# Side-chain replacements in an antibody Fv against a DUF465 domain-containing protein

The binder covers a helical surface of a DUF465 domain-containing protein, where acidic and basic side chains lie among leucines, an isoleucine and a methionine. All structures and outcomes described here are computed predictions, and none is a measurement.

Target sequence: MATEDPGKIAAQLVELRVEHRDLDEAIARLAADRGADELTLKRLKKRKLRIKDMITALESRLIPDLDA

Starting Fv: VH: QVQLQESGPGLVKPSETLSLTCTVSGGSISNDDYSWGWIRQPPGKGLEWIGSIYYEGVTNYNPSLKSRVTISVDTSKNQFSLKMNSMTAADTAVYYCARQNNSINPENVDSYGPYVDYWGQGTLVTVSS VL: QSALTQPPSVSGAPGQRVAISCTGSSANPGSSRRIHWYQQLPRTAPKLLIYGSSLRASGVPDRFSGSQSGTSASLVITGLQPEDEADYFCQSGSVVTGALVFGTGTKVTVL

Folding the sequences together gives this model.
């Protein structure tokens, strides 16, 4: 999308990548805990995947015509 | 349209347990994208999140209150509840139930939570001997 | 952990522009950078005004606008009306726990 502000998209990607990393770390810590609640873990993993989908969508908008 | 209504006693004695119920109408509590929260506001002061619950029972609590708070859900009645032990005068506040929107929509990249999209009307709880 | 700081009050005459800042720490793991805004009319429950930093909730007039850069957000009211006299709260939250963090609140007074 040539009309979108690439600087704004890049800033949003930075924020989402930090949030994705924070979820990934929280999941690892919870998974290592012997008393970990499996329902909580499942919900965190689902949210992580949804944020990844959003990152992928933004990456597609950032360079839609830069295919090679 | 979703509506939330708090019910429970407005007066609680010190050291006793507050018990509130929120009834959800116009929508199902059994929804994966929402959590169901309790927020309080002391008179003339700001808002404090107490905790939330998903319909399958996953809870999260404000760490400062966790030791004395229990949130539960009854999907058959479309209700969720708050119990708070060991009430003191500092717990006097308006208590709100809330629907927390946790949905993620890639078509609307700025539109994700957590945020509250519906609030109850609030119920004043006074802690007094 | 992180407090969201707002000015305690702002004021303006009808028709004027007022702005409310919301400033927070960028630092806590799991914190969403999205800032949401609520309007609380006198003696009523809060209601969602702006979500996702800049999106207006249903029924909110376009004289309300939100913006955000980093951990600083702003709510702007143009064409100030008497019915805009209310308390306004910003809010962030944890993507990990769903914990909500509210700003300190701003009373808007219409002169």
């Amino acid at each position: 999308m040539a009309t979108e502000d690439p600087g704004k998209i890049a800033a949003q990607l930075v924020e989402l990548r930090v949030e994705h990393r924070d979820l990934d770390e929280a999941i690892a810590r919870l998974a290592a805990d012997r008393g970990a609640d499996e329902l909580t873990l499942k919900r965190l993993k689902k949210r992580k995947l949804r944020i990844k989908d959003m990152i992928t969508a933004l990456e597609s908008r950032l360079i839609p015509d830069l295919d090679a | 349209q979703v509506q939330l209504q708090e019910s429970g006693p407005g007066l609680v004695k010190p050291s006793e347990t507050l018990s509130l119920t929120c009834t959800v109408s116009g929508g199902s509590i059994s929804n994966d994208d929402y959590s169901w929260g309790w927020i309080r506001q002391p008179p003339g002061k700001g808002l404090e999140w107490i905790g939330s619950i998903y319909y399958e029972g996953v809870t999260n609590y404000n760490p400062s209150l966790k030791s004395r708070v229990t949130i539960s859900v009854d999907t058959s009645k479309n209700q969720f509840s708050l119990k708070m032990n060991s009430m003191t005068a500092a717990d006097t506040a308006v208590y709100y139930c809330a629907r927390q929107n946790n949905s993620i929509n890639p078509e609307n990249v700025d539109s994700y939570g957590p945020y509250v999209d519906y609030w109850g009307q609030g119920t004043l709880v006074t802690v007094s001997s | 952990q992180s407090a969201l700081t707002q000015p305690p009050s702002v004021s303006g005459a009808p028709g004027q522009r007022v702005a409310i800042s919301c400033t927070g720490s960028s630092a806590n793991p799991g914190s969403s950078r999205r800032i949401h805004w609520y309007q609380q009319l006198p003696r009523t429950a809060p209601k969602l005004l702006i979500y996702g930093s800049s999106l207006r909730a249903s029924g909110v007039p376009d004289r309300f606008s939100g913006s955000q850069s980093g951990t600083s957000a702003s709510l702007v009211i143009t064409g100030l009306q008497p019915e805009d006299e209310a308390d306004y709260f910003c809010q962030s939250g944890s993507v990990v726990t769903g914990a909500l963090v509210f700003g300190t609140g701003t009373k808007v007074t219409v002169l």

Numbering is sequential along each chain and follows no antibody scheme. Binder residues are marked heavy or light, and unmarked residues belong to the target. Each step modifies the baseline, the best design up to that point.

## 1. Light G30T

Light G30, in CDR-L1, hydrogen-bonds to D22 through the backbone. Versus the baseline, light G30T is predicted to bind better, and it is carried forward.

The threonine has no steady target contact. Backbone hydrogen bonds from heavy D32 to R43 and heavy G113 to R47 also disappear, as does the packing of heavy V58 on T40. These changes do not explain the gain.

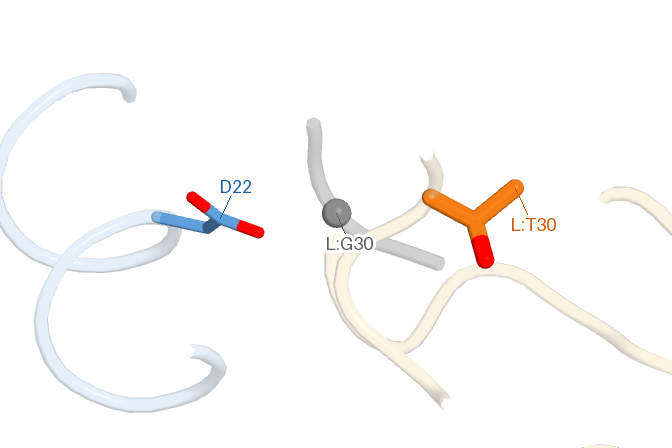
Light G30T near target D22, with the old side chain gray, the new one orange and target residues blue. Throughout, dashed lines are the polar contacts of just the one model drawn; the discussion ignores those that don't recur across predictions.

## 2. Heavy Y112F

Heavy Y112, in CDR-H3, lies against L16, E19 and M54 and hydrogen-bonds to E19. The replacement weakens predicted binding relative to the baseline, so the tyrosine stays.

Phenylalanine keeps the same packing, and heavy V109 gains contact with L16, but the hydrogen bond is gone. The hydroxyl probably helps the ring sit beside an acidic side chain.

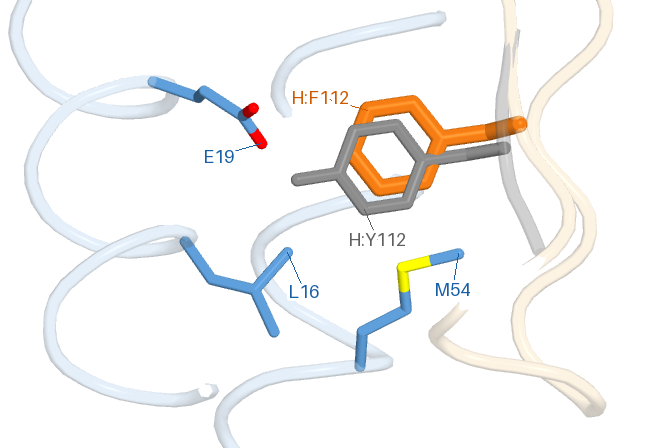
Heavy Y112F with target L16, E19 and M54.

## 3. Heavy D32W/light S32P

Heavy D32, in CDR-H1, forms salt bridges with R43 and K46, while light S32, in CDR-L1, only grazes E19. The predicted affinity of this variant comes out ahead of the baseline, and both replacements are retained.

The tryptophan rests on K42 and R43 and makes a backbone hydrogen bond to R43, and the proline meets V14 and E15. Heavy Y112 loses its hydrogen bond to E19, so that bond appears dispensable here. Lysine and arginine have long aliphatic stems that can support an indole, and proline may stiffen its loop, but the two contributions cannot be separated.

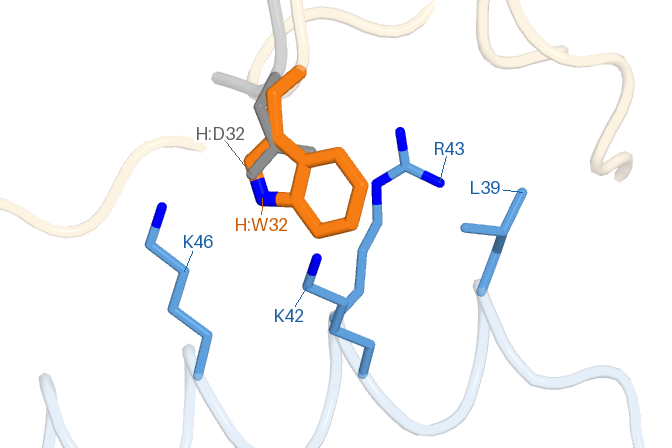
Heavy D32W with target L39, K42, R43 and K46.

## 4. Heavy D33T

Heavy D33, in CDR-H1, forms a salt bridge with R50. When heavy D33T is introduced, predicted binding is greatly weakened, and the baseline stands.

The variant cannot be placed on the target with confidence. Threonine is neutral, so the likely cause is the loss of a charge pair that anchors this loop.

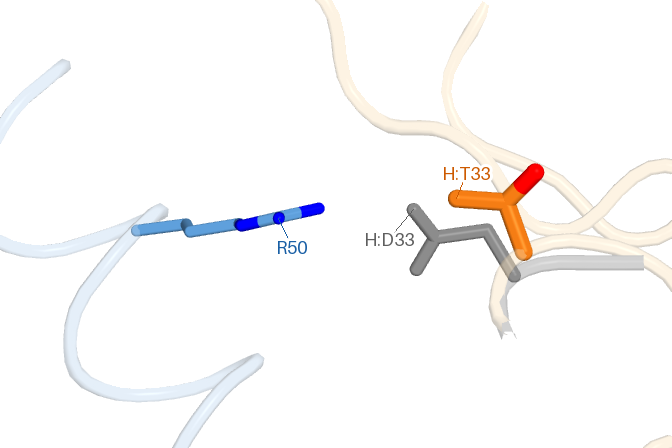
Heavy D33T with target R50.

## 5. Heavy N105L

Heavy N105, in CDR-H3, makes only glancing contact with M54. Versus the baseline, heavy N105L is expected to bind about equally well, and it is not adopted.

Leucine is just as marginal against M54, and light V96 loses a backbone hydrogen bond to R47. The position seems too peripheral for added hydrophobicity to matter.

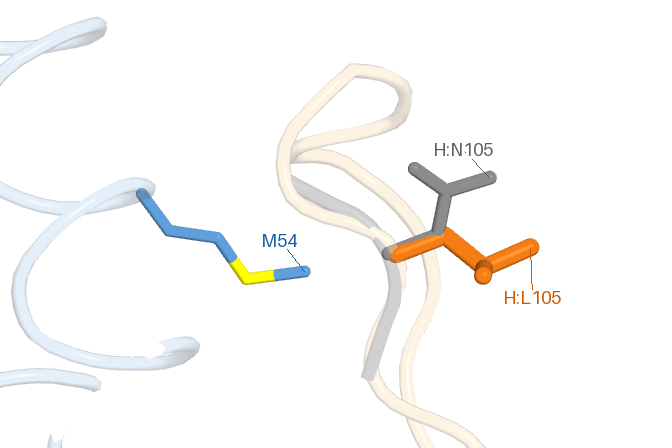
Heavy N105L with target M54.

## 6. Heavy I104F/heavy D110G/light V95I

In CDR-H3, heavy I104 sits against R47, R50, I51 and M54, and heavy D110 hydrogen-bonds to Q12. Light V95, in CDR-L3, contacts E19, L23 and R47, the last also by a backbone hydrogen bond. Predicted binding falls far below the baseline, and the set is discarded.

The phenylalanine keeps the same neighbours, while the glycine has no stable partner. Light I95 retains L23 and the bond to R47 but trades its packing on E19 and R47 for I51. Other losses include the salt bridge from light R33 to E19. Larger side chains may crowd the centre of the site, although no single replacement is isolated.

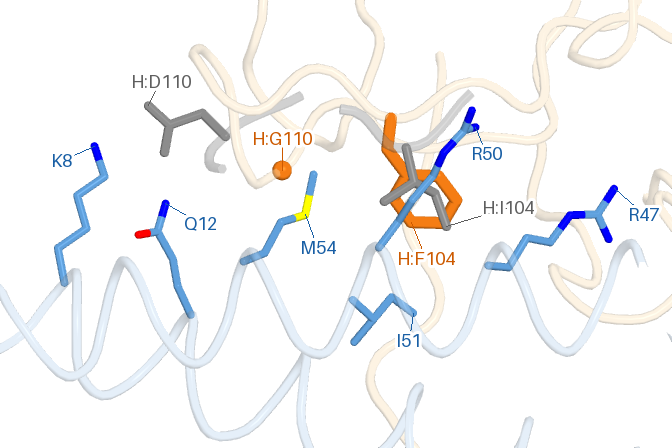
Heavy I104F/D110G with target K8, Q12, R47, R50, I51 and M54.

## 7. Heavy P106E/N108D/V109E

Within CDR-H3, heavy P106 contacts R50 and D53, heavy N108 brushes M54, and heavy V109 rests on M54 and L58. The computed affinity comes out far behind the baseline, which is kept.

No reliable binding mode emerges. Added carboxylates plausibly suit neither acidic D53 nor nonpolar M54 and L58, and removing the proline may also loosen the loop.

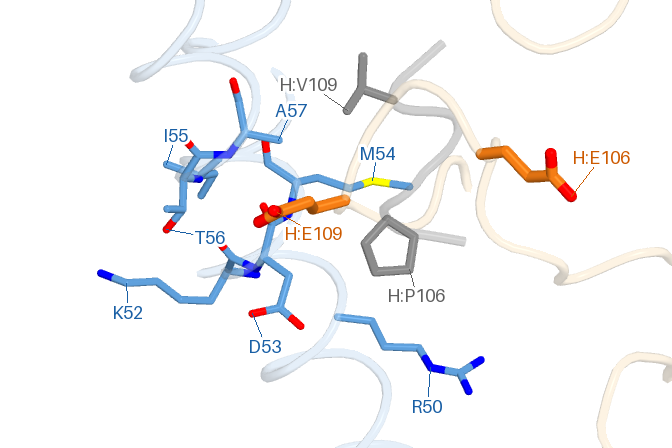
Heavy V109E/P106E laid onto the earlier design's pose, with target R50, K52, D53, M54, I55, T56 and A57.

## 8. Heavy I104Q/light R34Q/light V96Q

Heavy I104 contacts R47, R50, I51 and M54, and light R34, in CDR-L1, forms a salt bridge with E15. Light V96, in CDR-L3, lies on D22, L23 and A26, with a backbone hydrogen bond to R47. When these glutamines are introduced, modelled binding is much weaker, and none is retained.

The Fv adopts a different pose. Heavy Q104 only skims K46, L49 and D53, and neither light-chain glutamine holds a contact. Losing nonpolar packing and a charge pair together probably leaves too little to fix the original orientation.

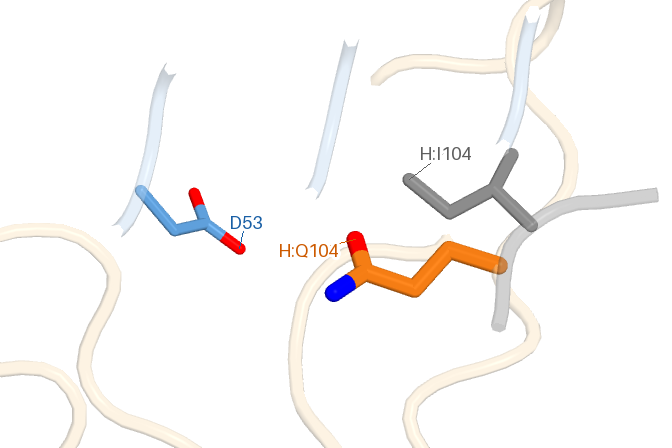
Heavy I104Q near target D53, with the old binder laid onto the new pose.

## 9. Heavy Y54F/V109F/D110G

Heavy Y54, in CDR-H2, lies on R43 and hydrogen-bonds to R47. Heavy V109 contacts M54 and L58, and heavy D110 hydrogen-bonds to Q12. Versus the baseline, the variant is predicted to bind better, and all three replacements are carried forward.

The pose shifts. Heavy F54 keeps R43 without the bond to R47, heavy F109 covers M54, A57, L58 and R61, and heavy G110 scarcely reaches M54. Heavy W32 leaves K42 and spreads onto K46, R47 and R50. Broader aromatic packing may outweigh the lost hydrogen bonds, but the gain belongs to the set. Heavy D110G, shared with step 6, is evidently tolerated in this combination.

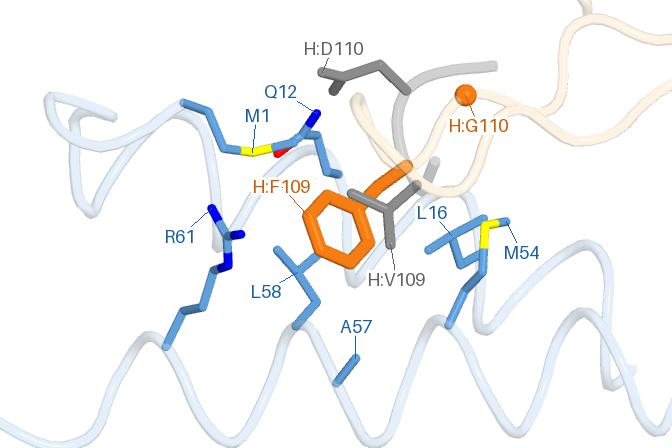
Heavy V109F/D110G with target M1, Q12, L16, M54, A57, L58 and R61.

## 10. Heavy F54L/F109Y/G110D

Heavy F54 rests on R43, heavy F109 spans M54, A57, L58 and R61, and heavy G110 grazes M54. Predicted binding is sharply weakened relative to the baseline, and the variant is dropped.

Each new residue keeps its predecessor's contacts, and the tyrosine adds a hydrogen bond to R61. The restored aspartate does not regain Q12, and heavy W32 loses R47. These changes explain little of so large a fall, although polar groups near M54 and L58, or the missing ring on R43, could contribute.

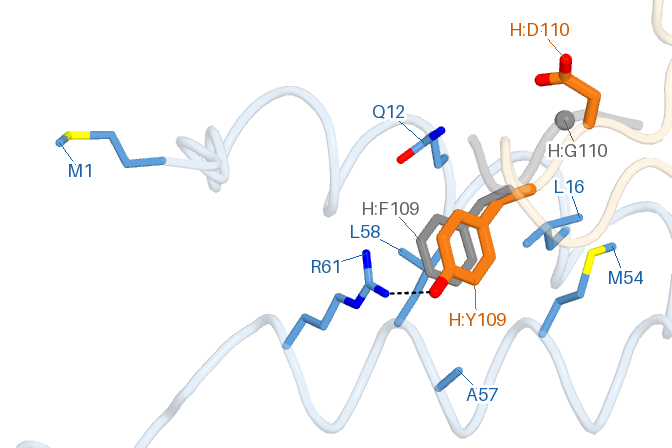
Heavy F109Y/G110D with target M1, Q12, L16, M54, A57, L58 and R61.

## 11. Heavy W32D/E56D/F109V

Heavy W32 covers R43, K46, R47 and R50, with a backbone hydrogen bond to R43. Heavy E56, in CDR-H2, forms a salt bridge with R43, and heavy F109 covers M54, A57, L58 and R61. The expected affinity comes out far behind the baseline, which remains in place.

Heavy D32 recovers its salt bridges to R43 and K46, and heavy D56 pairs with R43 while touching L39. Heavy V109 reaches only M54 and L58, and heavy N108 loses a backbone hydrogen bond to Q12. The added charge pairs apparently cannot compensate for the lost aromatic surface, though the shorter acid at heavy 56 may share the cost.

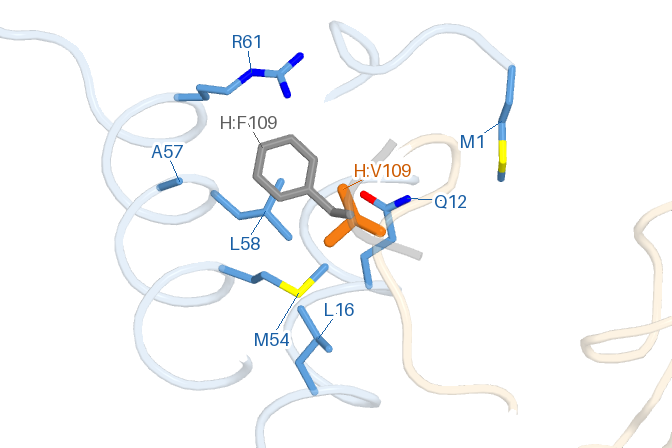
Heavy F109V with target M1, Q12, L16, M54, A57, L58 and R61.

## 12. Heavy F54I/light V95F

Heavy F54 lies on R43, and light V95 sits against E19 and R47. When both replacements are introduced, predicted binding drops steeply, so the baseline is unchanged.

The complex has no well-defined pose. Isoleucine lacks a flat face for arginine, and phenylalanine may be too bulky at light 95. Either could be responsible.

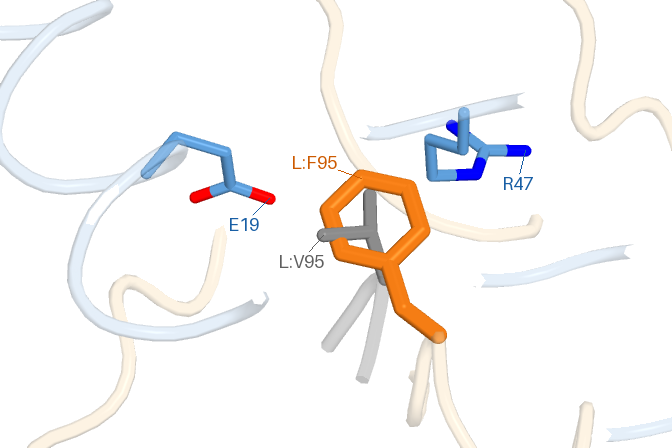
Light V95F with target E19 and R47.

## 13. Heavy F54Q/E56I

Both positions engage R43, heavy F54 by packing and heavy E56 by a salt bridge. Versus the baseline, this pair is predicted to bind far worse, and it is set aside.

Placement on the target is again uncertain. The likely reason is that CDR-H2 loses both the ring and the negative charge that complement R43.

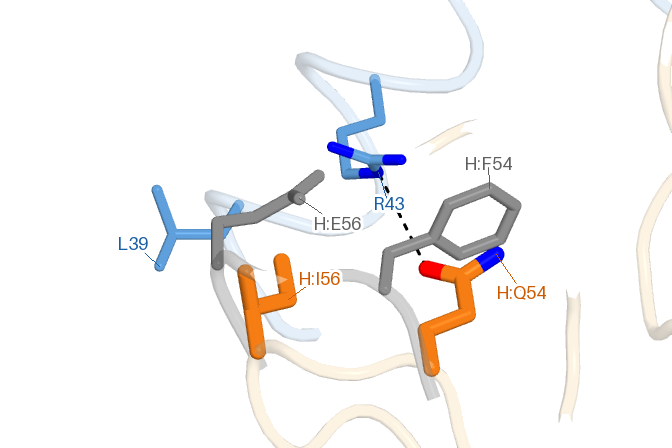
Heavy E56I/F54Q with target L39 and R43.

## 14. Heavy E107T/G110Y

In CDR-H3, heavy E107 has no lasting target contact, and heavy G110 only brushes M54. Predicted binding is essentially unchanged, and the baseline is kept.

The threonine also stays clear of the target, and the tyrosine merely skims K8, Q12 and M54. Both positions appear to lie at the rim, where there is room for variation.

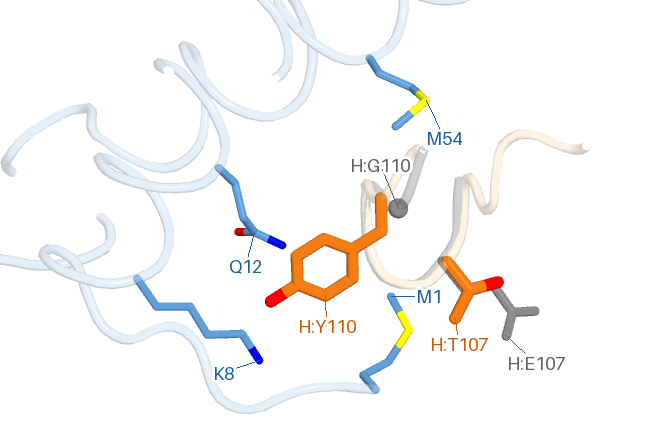
Heavy G110Y/E107T with target M1, K8, Q12 and M54.

## 15. Heavy Y55W/S111D

Heavy Y55, in CDR-H2, lightly touches R43, while heavy S111, in CDR-H3, hydrogen-bonds to E19 and R47. The modelled affinity comes out behind the baseline, and neither replacement is adopted.

The pose shifts, leaving the tryptophan without steady contact and the aspartate grazing M54. Heavy I104 and heavy P106 gain interactions with R50, but heavy W32 loses R47, R50 and its bond to R43. Repulsion from E19 may displace the aspartate, although its effect is not isolated.

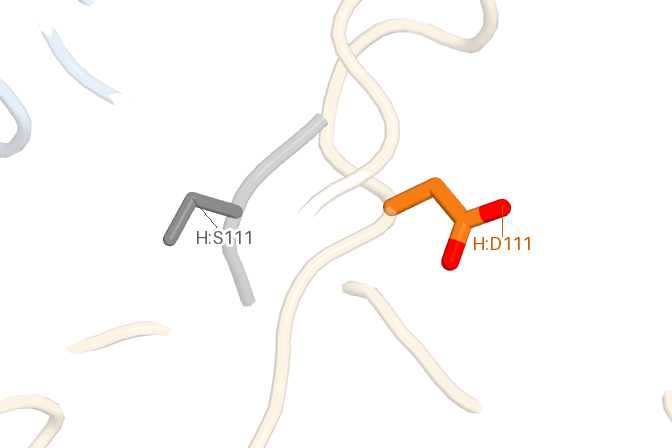
Heavy S111D, with the old binder laid onto the new pose and no target residue close enough to be drawn.

## What this target wants from a binder

The best design is that of step 9, carrying heavy D32W/Y54F/V109F/D110G and light G30T/S32P. It is predicted to bind far better than the starting Fv, and its modelled interface is confident.

Final Fv: VH: QVQLQESGPGLVKPSETLSLTCTVSGGSISNWDYSWGWIRQPPGKGLEWIGSIFYEGVTNYNPSLKSRVTISVDTSKNQFSLKMNSMTAADTAVYYCARQNNSINPENFGSYGPYVDYWGQGTLVTVSS VL: QSALTQPPSVSGAPGQRVAISCTGSSANPTSPRRIHWYQQLPRTAPKLLIYGSSLRASGVPDRFSGSQSGTSASLVITGLQPEDEADYFCQSGSVVTGALVFGTGTKVTVL

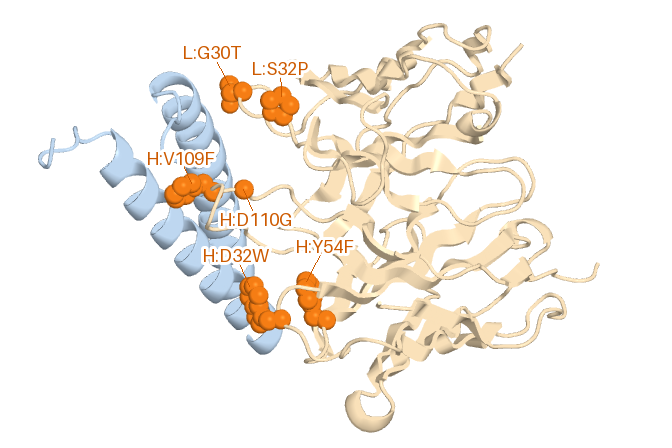
The final complex, with the target pale blue, the binder pale orange and side chains that differ from the start as orange spheres.

On the basic stretch from R43 to R50, the predictions favor aromatic packing combined with acidic partners. Heavy W32 and heavy F54 supply the rings, heavy E56 pairs with R43, and heavy D33 pairs with R50. Around I51, M54 and L58, they favor nonpolar side chains, namely isoleucine at heavy 104 and phenylalanine at heavy 109.

On the acidic side, the preferred design places light R34 against E15, the small hydroxyl of heavy S111 between E19 and R47, and compact valines at light 95 and 96 against E19, D22 and L23. Single replacements support threonine at light 30, aspartate at heavy 33 and tyrosine at heavy 112. The other preferences rest on combined replacements and are less certain.

The predictions argue against removing the acid at heavy 33, giving up the rings at heavy 32, 54 and 109, adding charge beside M54 and L58, or enlarging heavy 104 and light 95. The replacements tried at heavy 105 and 107, and tyrosine at heavy 110, offer no predicted gain.